The target is ribonuclease VapC from Actinomycetes, a member of a family of bacterial toxins that cut RNA. The site is a stretch of helix and the loop that follows it, together with a neighbouring helix and loop from later in the chain. Our binder is an antibody Fv. All the structures and outcomes here come from computation, so take them as plausible predictions that no experiment has checked.

Target sequence: MRLHDVNVLIYAHRPESQGHEAYRQLIADDISSEQSYAVSDVVINGFLRIATDRRIYRTPTPLSLALAFAEQMRHQPTAVTVAPGPRHWSIVTRLCHEIGATGRDFPDVFLAALAIEHGCEFVTADKGFKRFRGLKVAEV

Starting Fv: VH: QVQLQQSGAELARPGASVKLSCKASGYTFTEYSIQWLKQRPGQGLEWIGAINPEDGSTKFTQKFKDKATLTADKSSTTAYMQLSSLASEDSAVYYCARRTKRRARIDYWGQGTTLTVSS VL: QAVVTQESALTTSPGETVTLTCRSSTGIVGNLHVINWVQEKPDHLFTGLIGGTSNRFPGVPARFSGSLIGDKAALIITGAQTEDEAIYFCALIQAYSAVFGGGTKLTVL

Folding the sequences together gives this model.
Amino acid sequence: MRLHDVNVLIYAHRPESQGHEAYRQLIADDISSEQSYAVSDVVINGFLRIATDRRIYRTPTPLSLALAFAEQMRHQPTAVTVAPGPRHWSIVTRLCHEIGATGRDFPDVFLAALAIEHGCEFVTADKGFKRFRGLKVAEV
Amino acid sequence: QVQLQQSGAELARPGASVKLSCKASGYTFTEYSIQWLKQRPGQGLEWIGAINPEDGSTKFTQKFKDKATLTADKSSTTAYMQLSSLASEDSAVYYCARRTKRRARIDYWGQGTTLTVSS
Amino acid sequence: QAVVTQESALTTSPGETVTLTCRSSTGIVGNLHVINWVQEKPDHLFTGLIGGTSNRFPGVPARFSGSLIGDKAALIITGAQTEDEAIYFCALIQAYSAVFGGGTKLTVL
Repeated sequence: MRLHDVNVLIYAHRPESQGHEAYRQLIADDISSEQSYAVSDVVINGFLRIATDRRIYRTPTPLSLALAFAEQMRHQPTAVTVAPGPRHWSIVTRLCHEIGATGRDFPDVFLAALAIEHGCEFVTADKGFKRFRGLKVAEV
Repeated sequence: QVQLQQSGAELARPGASVKLSCKASGYTFTEYSIQWLKQRPGQGLEWIGAINPEDGSTKFTQKFKDKATLTADKSSTTAYMQLSSLASEDSAVYYCARRTKRRARIDYWGQGTTLTVSS
Repeated sequence: QAVVTQESALTTSPGETVTLTCRSSTGIVGNLHVINWVQEKPDHLFTGLIGGTSNRFPGVPARFSGSLIGDKAALIITGAQTEDEAIYFCALIQAYSAVFGGGTKLTVL
């Protein structure tokens, strides 16, 4: 079961993104698959924040289109919502100690721990996720 | 040399049942789902249902869920579709096709089985 | 239930480029549709051409390509040949099923 990082959703959504077609195809295939994929509200929230941010984009995604993309990700028959469970905090703590986590690392640690807890393969454009022991990182 | 070989033409009377077969070869049978489709003369393709040969799970369009039964035999690498309570509107060509499970690719098709339902 | 719409018929000549289109009644939201293209030749001979909107299946001639154009999927035949005379179906992929269009009859004269 695959869990997609915020950057993957952004690159699949914004046509000007480098590698856009590959990311679009990956997301389109995963959400139309007979196999389940994971959805995290934290990732969806991060997508909405970035896609609509005037400081990031000269022409940000209009709110209605950003919400429509988010709904398409969230409401497929094979979508499985994942959230921090009983083991999430202990995994966060382990990863923090192993990498010497500071400030900007914590959002990444949170997502890595979420994927590990639920047995997900993590799909990201950020090669820095390979540093997390026990995380299966997908190639794109 | 992926191949889906379907059973021969069937002639049936109204109210009867028929069992169509689809023999798969040239690939690992349990790694792909088998899709079933209907084509009436002068009409397009209508999706009936699918079976996952690995666990036998099935899905159907609502129209066909009480008409069709799908099974698969791993040892013979053969999928089956049984059509029940046959009527004239069931006269059609029926196809099996292979679909990849993760990236839905419908790549190889059987040659079709013609079913004629006549009184 | 989605309805998939295709041109009923198109005519081209050998060597010309022809574009077949496929539109979903539910429209495009974020361009996340997946389309397959299938060729039907006489005597119900079905051959898969394109999966994943743009990926040619093994053995399919390079003159066949697939893409998205606006809110439609397209099958493009670059340099049509007489043997390309066939009916072409698009399929909108759904998680457990597929919705097929009515097919486009391509005539090559």

Numbering runs sequentially along each chain and follows no antibody scheme. Binder residues carry VH or VL, and residues without a prefix belong to the target.

At the start, the basic CDR-H3 faces an acidic part of the target. VH R99 forms a salt bridge with E34, VH R102 with D30, and VH R105 with D29, while VH K101 hydrogen-bonds to S33 and E34 through its backbone. VL L32 rests on a largely hydrophobic patch made of I27, A28, I31, F69 and Q72, and VL A95 and VL Y96 lie against P77. Each mutant is compared with the baseline, meaning the best design up to that point.

Binding after VH R105→S is predicted to be weaker. The arginine reaches from CDR-H3 to pair with D29, whereas serine is short and uncharged and finds no lasting partner. VH R103 also leaves D29, and the backbone of VH R102 lets go of S33. New contacts with S32 from VH R99 and VL V34 apparently do not compensate. I infer that a positive charge opposite D29 helps hold this loop in place, and we keep the arginine.

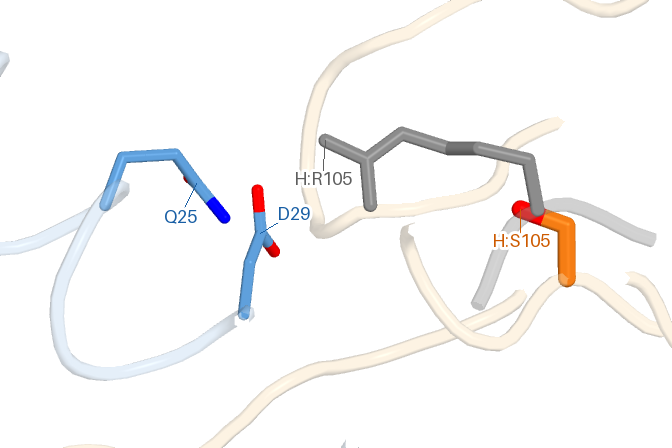
VH R105→S beside target Q25 and D29, with the old side chain in gray, the new one in orange and target residues in blue. Each close-up shows one of several predicted models, with close polar atoms joined by dashes; some don't hold up in repeat predictions, and the text doesn't count them.

If the binder takes on VH R102→Y/VL L32→Q/VL G52→F, its engagement with the target will likely be badly impaired. The mutant cannot be placed reliably, so we have only the old contacts to reason from. Tyrosine gives up the salt bridge to D30, although it also removes a like charge near R2. Glutamine puts a polar amide on the hydrophobic patch, and phenylalanine adds bulk where the CDR-L2 backbone bonds to Q25. Any of these could be responsible, and none is kept.

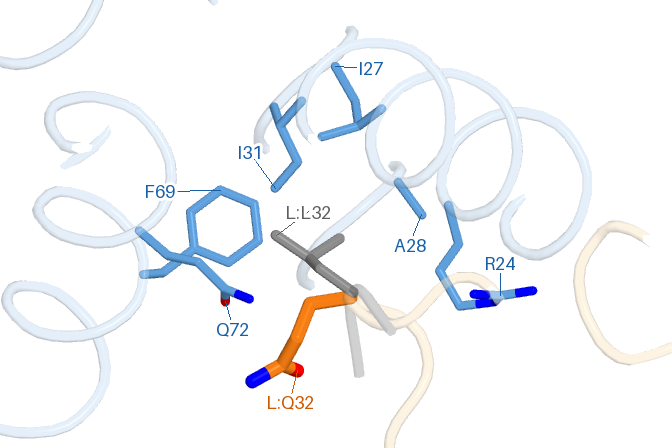
VL L32→Q, laid onto the earlier design's pose, with target R24, I27, A28, I31, F69 and Q72.

The sequence containing VL Y96→L is predicted to bind more tightly. At this CDR-L3 position, tyrosine lies against E34, P77 and T78, and leucine keeps only P77 and T78. Next door, VL A95 trades its backbone hydrogen bond with E34 for contact with S32, and VH R99 gains a hydrogen bond to the S32 backbone. A smaller aliphatic side chain seems sufficient to cover the proline and may let both chains settle around S32. This mutant becomes the baseline.

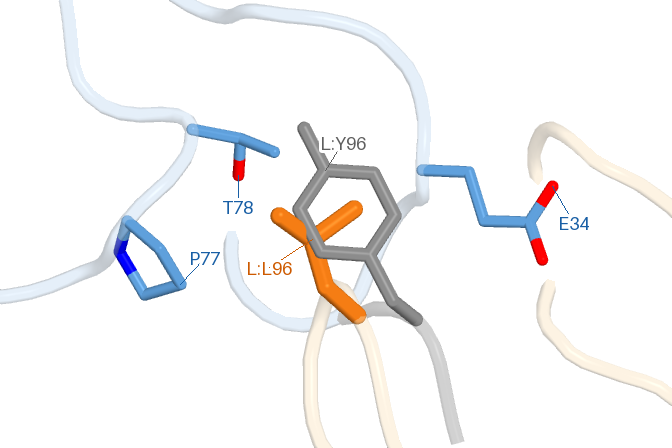
VL Y96→L with target E34, P77 and T78.

The binder with VH A104→P is a stronger predicted hit than that baseline. Alanine only grazes S32, but the proline ring sits against D29, S32 and S33, and the adjacent VH R103 gains a salt bridge with D29. Proline adds nonpolar surface close to the backbone and restricts the shapes a loop can take. Both could help CDR-H3 fit the end of the target helix. The proline is carried forward.

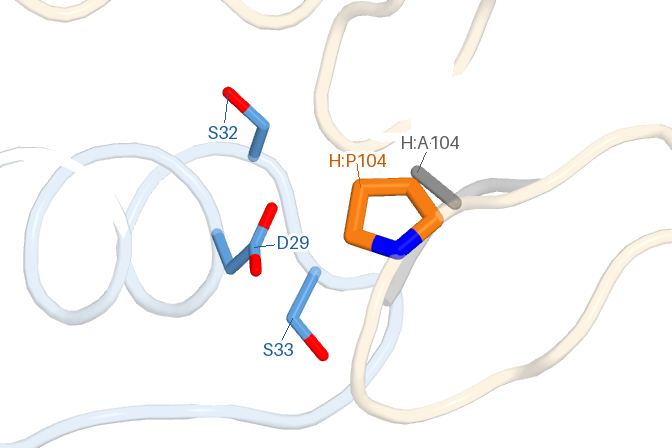
VH A104→P with target D29, S32 and S33.

Predicted affinity for the VH S57→T mutant stays about the same. Neither residue makes a persistent contact from this CDR-H2 position, so the extra methyl group has no target surface to work with. The baseline keeps its serine.

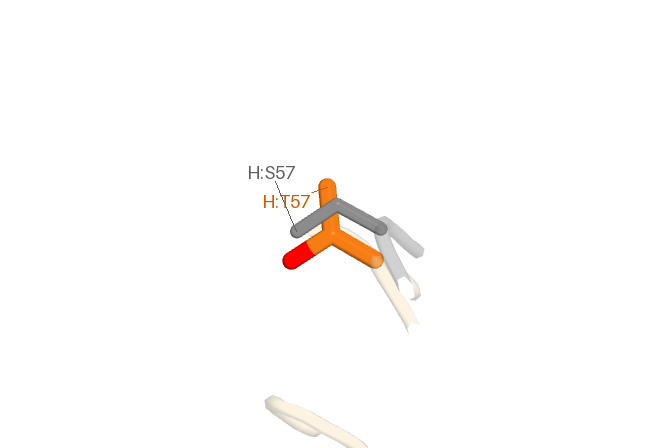
VH S57→T, with no target residue close enough to be drawn.

What VL L32→I/VL G52→P/VL N55→M does, in the model, is reduce binding sharply. Isoleucine stays on the hydrophobic patch but loses A28. Proline removes the backbone hydrogen bond from VL G52 to Q25 and only brushes Q25 and D29. Methionine drops the hydrogen bond that VL N55 makes to Q25 in the baseline. CDR-H3 feels it too, as VH P104 leaves D29 and VH R102 loses its bond to S33, although VH K101 and VL L96 gain contact with E34. Losing the polar hold on Q25 is a plausible cause, but the changes cannot be separated, and all are discarded.

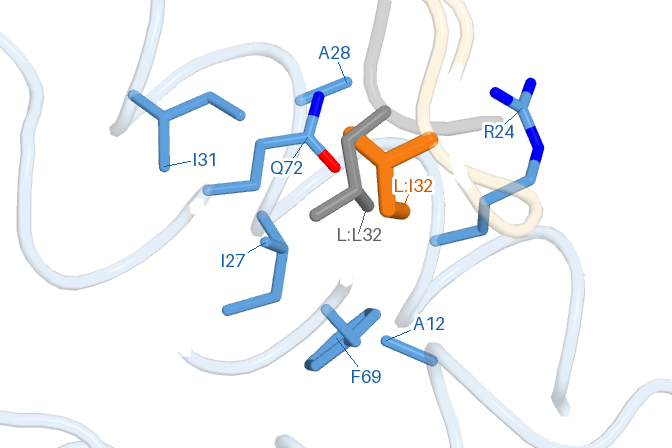
VL L32→I with target A12, R24, I27, A28, I31, F69 and Q72.

Binding after VL V34→T is expected to be much the same. Valine, in CDR-L1, lies against A28 and S32. Threonine has nearly the same shape and uses its hydroxyl to hydrogen-bond with the A28 backbone and with S32. A hydroxyl must shed water to make such bonds, which may be why the exchange comes out even. Valine stays.

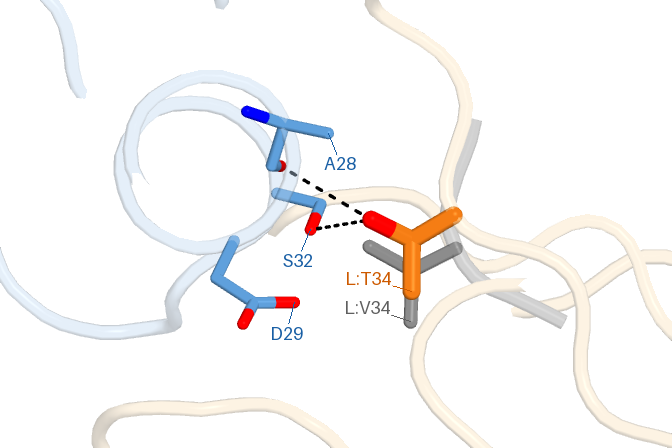
VL V34→T with target A28, D29 and S32.

If the binder takes on VH S57→T/VH T100→P/VL G30→E, its engagement will likely be enhanced. None of the original residues has a stable target contact. Afterwards, VH T57 still has none, VH P100 just reaches E34, and VL E30 just reaches Q72. VH K101 gains a backbone-to-backbone hydrogen bond with Q35, while VH R103 loses its hold on D29, salt bridge included, and VL L32 leaves I27.

The direct contacts explain little here. A proline beside VH K101 might set up the backbone for its new bond, but that is conjecture. The threonine made no difference alone, which points toward the other changes without telling them apart. All three enter the baseline.

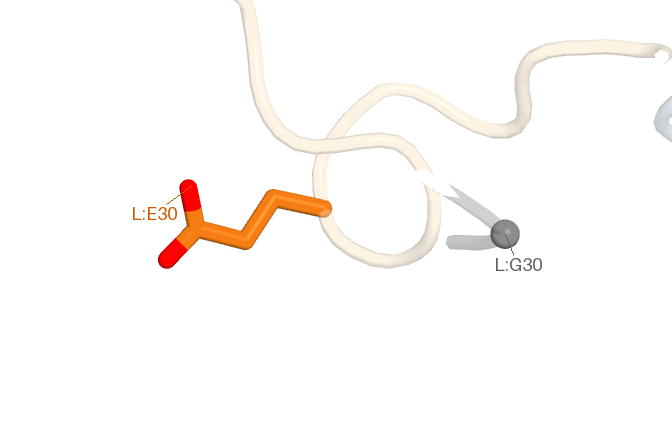
VL G30→E, with the old binder laid onto the new pose and no target residue close enough to be drawn.

The sequence containing VL N55→S is predicted to bind about as tightly as the baseline. Asparagine hydrogen-bonds to Q25, and the shorter serine does not. That bond therefore seems dispensable, and its loss alone is unlikely to explain the earlier mutant that carried methionine here. We retain asparagine.

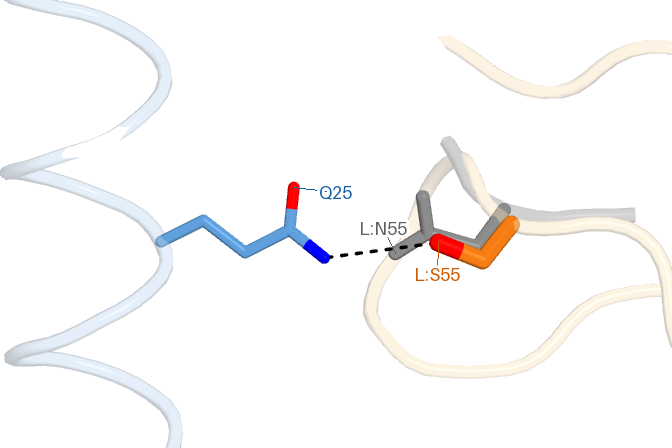
VL N55→S with target Q25.

The binder with VH R99→D is a far weaker predicted hit, with no dependable binding arrangement. The arginine lies along E34, forms a salt bridge with it and hydrogen-bonds to the S32 backbone. Aspartate is too short to stand in for it and would bring a negative charge toward the glutamate. Lost attraction and new repulsion probably both contribute, so the arginine remains.

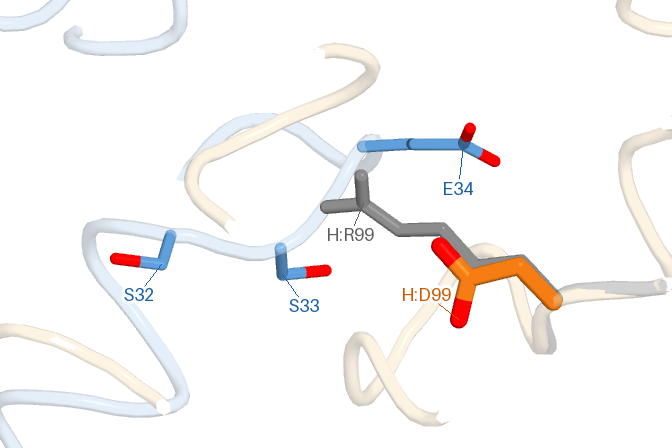
VH R99→D, laid onto the earlier design's pose, with target S32, S33 and E34.

Predicted affinity for the VL Q94→F mutant is essentially unchanged. Glutamine makes only glancing contact with S32, and so does phenylalanine. This CDR-L3 position seems to have room for a ring but little target surface to bury it against. The change is not adopted.

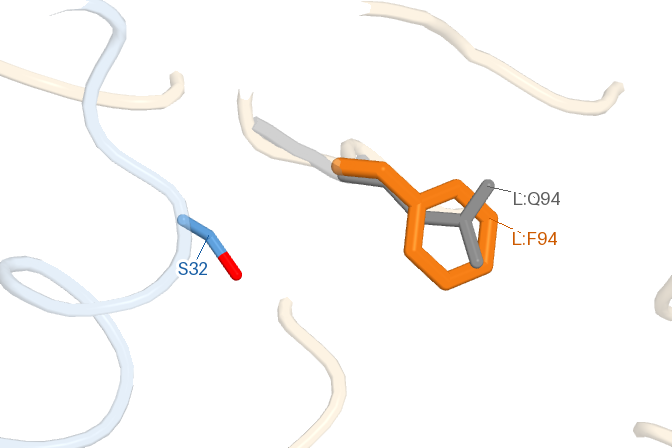
VL Q94→F with target S32.

What VH P104→G does is cut predicted binding severely. The ring's contact with D29 and S32 gives way to a backbone hydrogen bond with S32. VH K101 loses its bond to Q35, VH R102 its bond to S33, and VL N31 its contact with Q72. Contacts appear elsewhere, with VH K59 on E34, VH R103 on D29 and VL N31 at the H13 backbone, suggesting that the Fv shifts. Since proline also outperforms alanine, I read this position as favoring a compact side chain on a rigid backbone. Proline is retained.

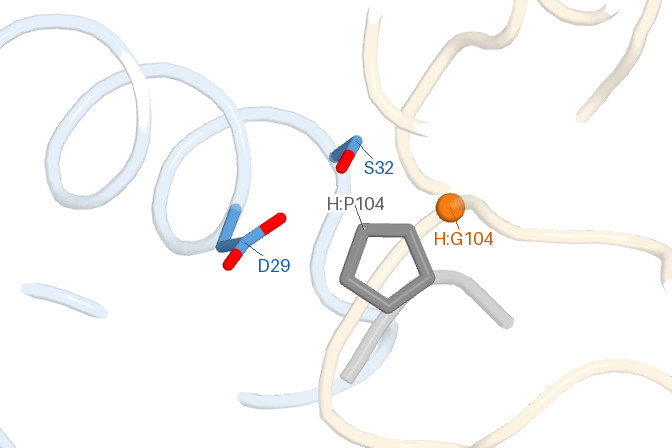
VH P104→G with target D29 and S32.

Binding after VH R103→E/VL S54→G/VL I93→A is predicted to be far weaker, and the complex cannot be modelled with confidence. The original residues only skim S33, Q25 and S32, respectively, so lost contacts are a poor explanation. Glutamate could be repelled by D29 and D30, while glycine and alanine could leave the VL loops less well supported. We cannot assign the blame, and the baseline stands.

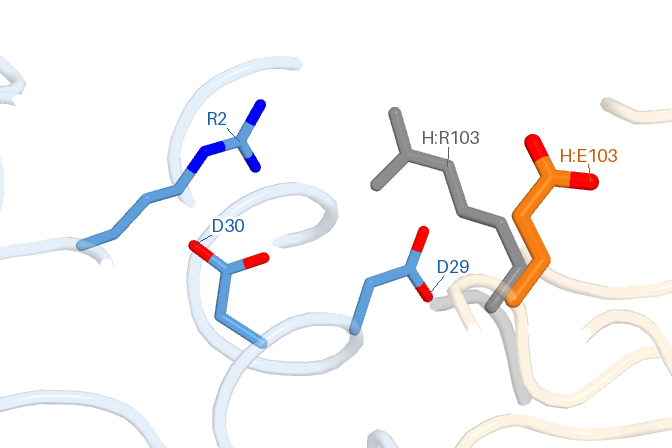
VH R103→E, laid onto the earlier design's pose, with target R2, D29 and D30.

If the binder takes on VL L32→F, its engagement will likely be preserved. Leucine now covers A28, I31 and F69. Phenylalanine keeps A28 and F69, gives up I31 and spreads to A12, R24 and I27, while the backbones of VL I28 and VL V29 bond to R24. The patch appears to accept either hydrophobic shape, and the wider footprint brings no clear gain. Leucine stays.

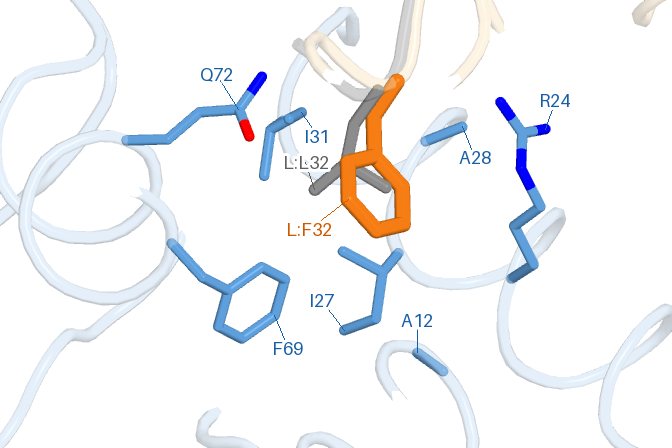
VL L32→F with target A12, R24, I27, A28, I31, F69 and Q72.

The sequence containing VL A95→L is predicted to bind much more loosely, and its placement on the target becomes uncertain. Alanine sits directly against S32, near the loop that CDR-H3 grips. Leucine probably needs more room than this spot offers and pushes the surfaces apart. We keep alanine.

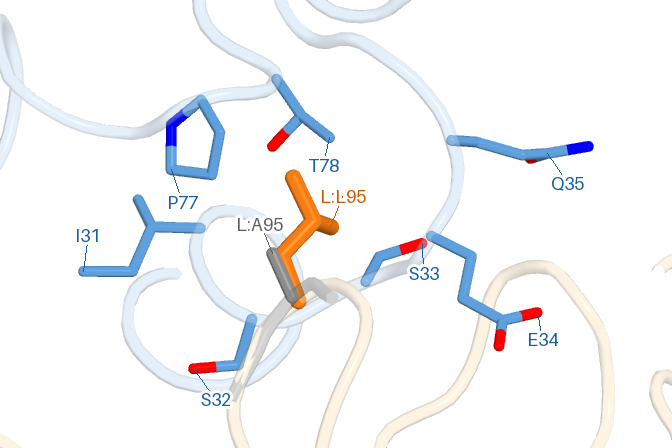
VL A95→L, laid onto the earlier design's pose, with target I31, S32, S33, E34, Q35, P77 and T78.

The binder with VH K101→G/VH P104→H/VL L32→Y is a much weaker predicted hit, again without a trustworthy complex. VH K101 bonds to S33, E34 and Q35 through its backbone, which glycine could do in principle, but with more flexibility and no positive charge. Histidine replaces the proline against D29 and S32, and tyrosine brings a hydroxyl to the hydrophobic patch. The earlier single changes make me suspect the loss of proline, though this mutant does not isolate it. None is carried forward.

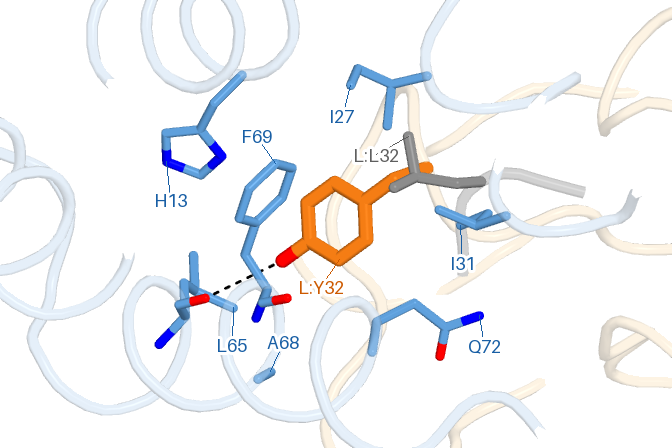
VL L32→Y with target H13, I27, I31, L65, A68, F69 and Q72.

The best design overall carries VH S57→T/VH T100→P/VH A104→P/VL G30→E/VL Y96→L. It is predicted to bind far better than the starting Fv, and its interface is modelled with confidence.

Final Fv: VH: QVQLQQSGAELARPGASVKLSCKASGYTFTEYSIQWLKQRPGQGLEWIGAINPEDGTTKFTQKFKDKATLTADKSSTTAYMQLSSLASEDSAVYYCARRPKRRPRIDYWGQGTTLTVSS VL: QAVVTQESALTTSPGETVTLTCRSSTGIVENLHVINWVQEKPDHLFTGLIGGTSNRFPGVPARFSGSLIGDKAALIITGAQTEDEAIYFCALIQALSAVFGGGTKLTVL

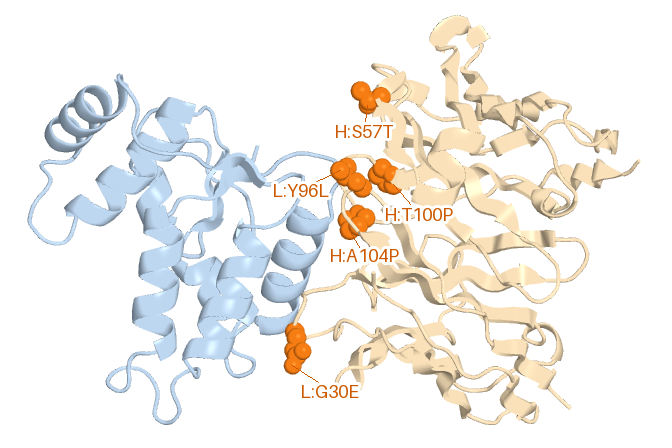
The whole final complex, with the target in pale blue, the binder in pale orange and side chains that differ from the start as orange spheres.

For this target, the predictions favor a basic, conformationally restrained CDR-H3 laid along D29 to Q35. That means arginine at VH 99 for E34, arginine at VH 105 for D29, and proline at VH 104 against D29 and S32. The backbones of VH K101 and VH R102 supply hydrogen bonds to the target loop, and VH S33 adds one to E34. Proline at VH 100 and glutamate at VL 30 are supported only as part of a combined change.

On the VL side, they favor leucine or phenylalanine at VL 32 for the patch around A28 and F69, a small residue at VL 95 against S32, and leucine over tyrosine at VL 96 for P77. VL 34 accepts valine or threonine, and VH 57, VL 55 and VL 94 tolerate the replacements tried. The predictions argue against an acid facing E34, removing the positive charge from VH 105, glycine at VH 104 and extra bulk at VL 95.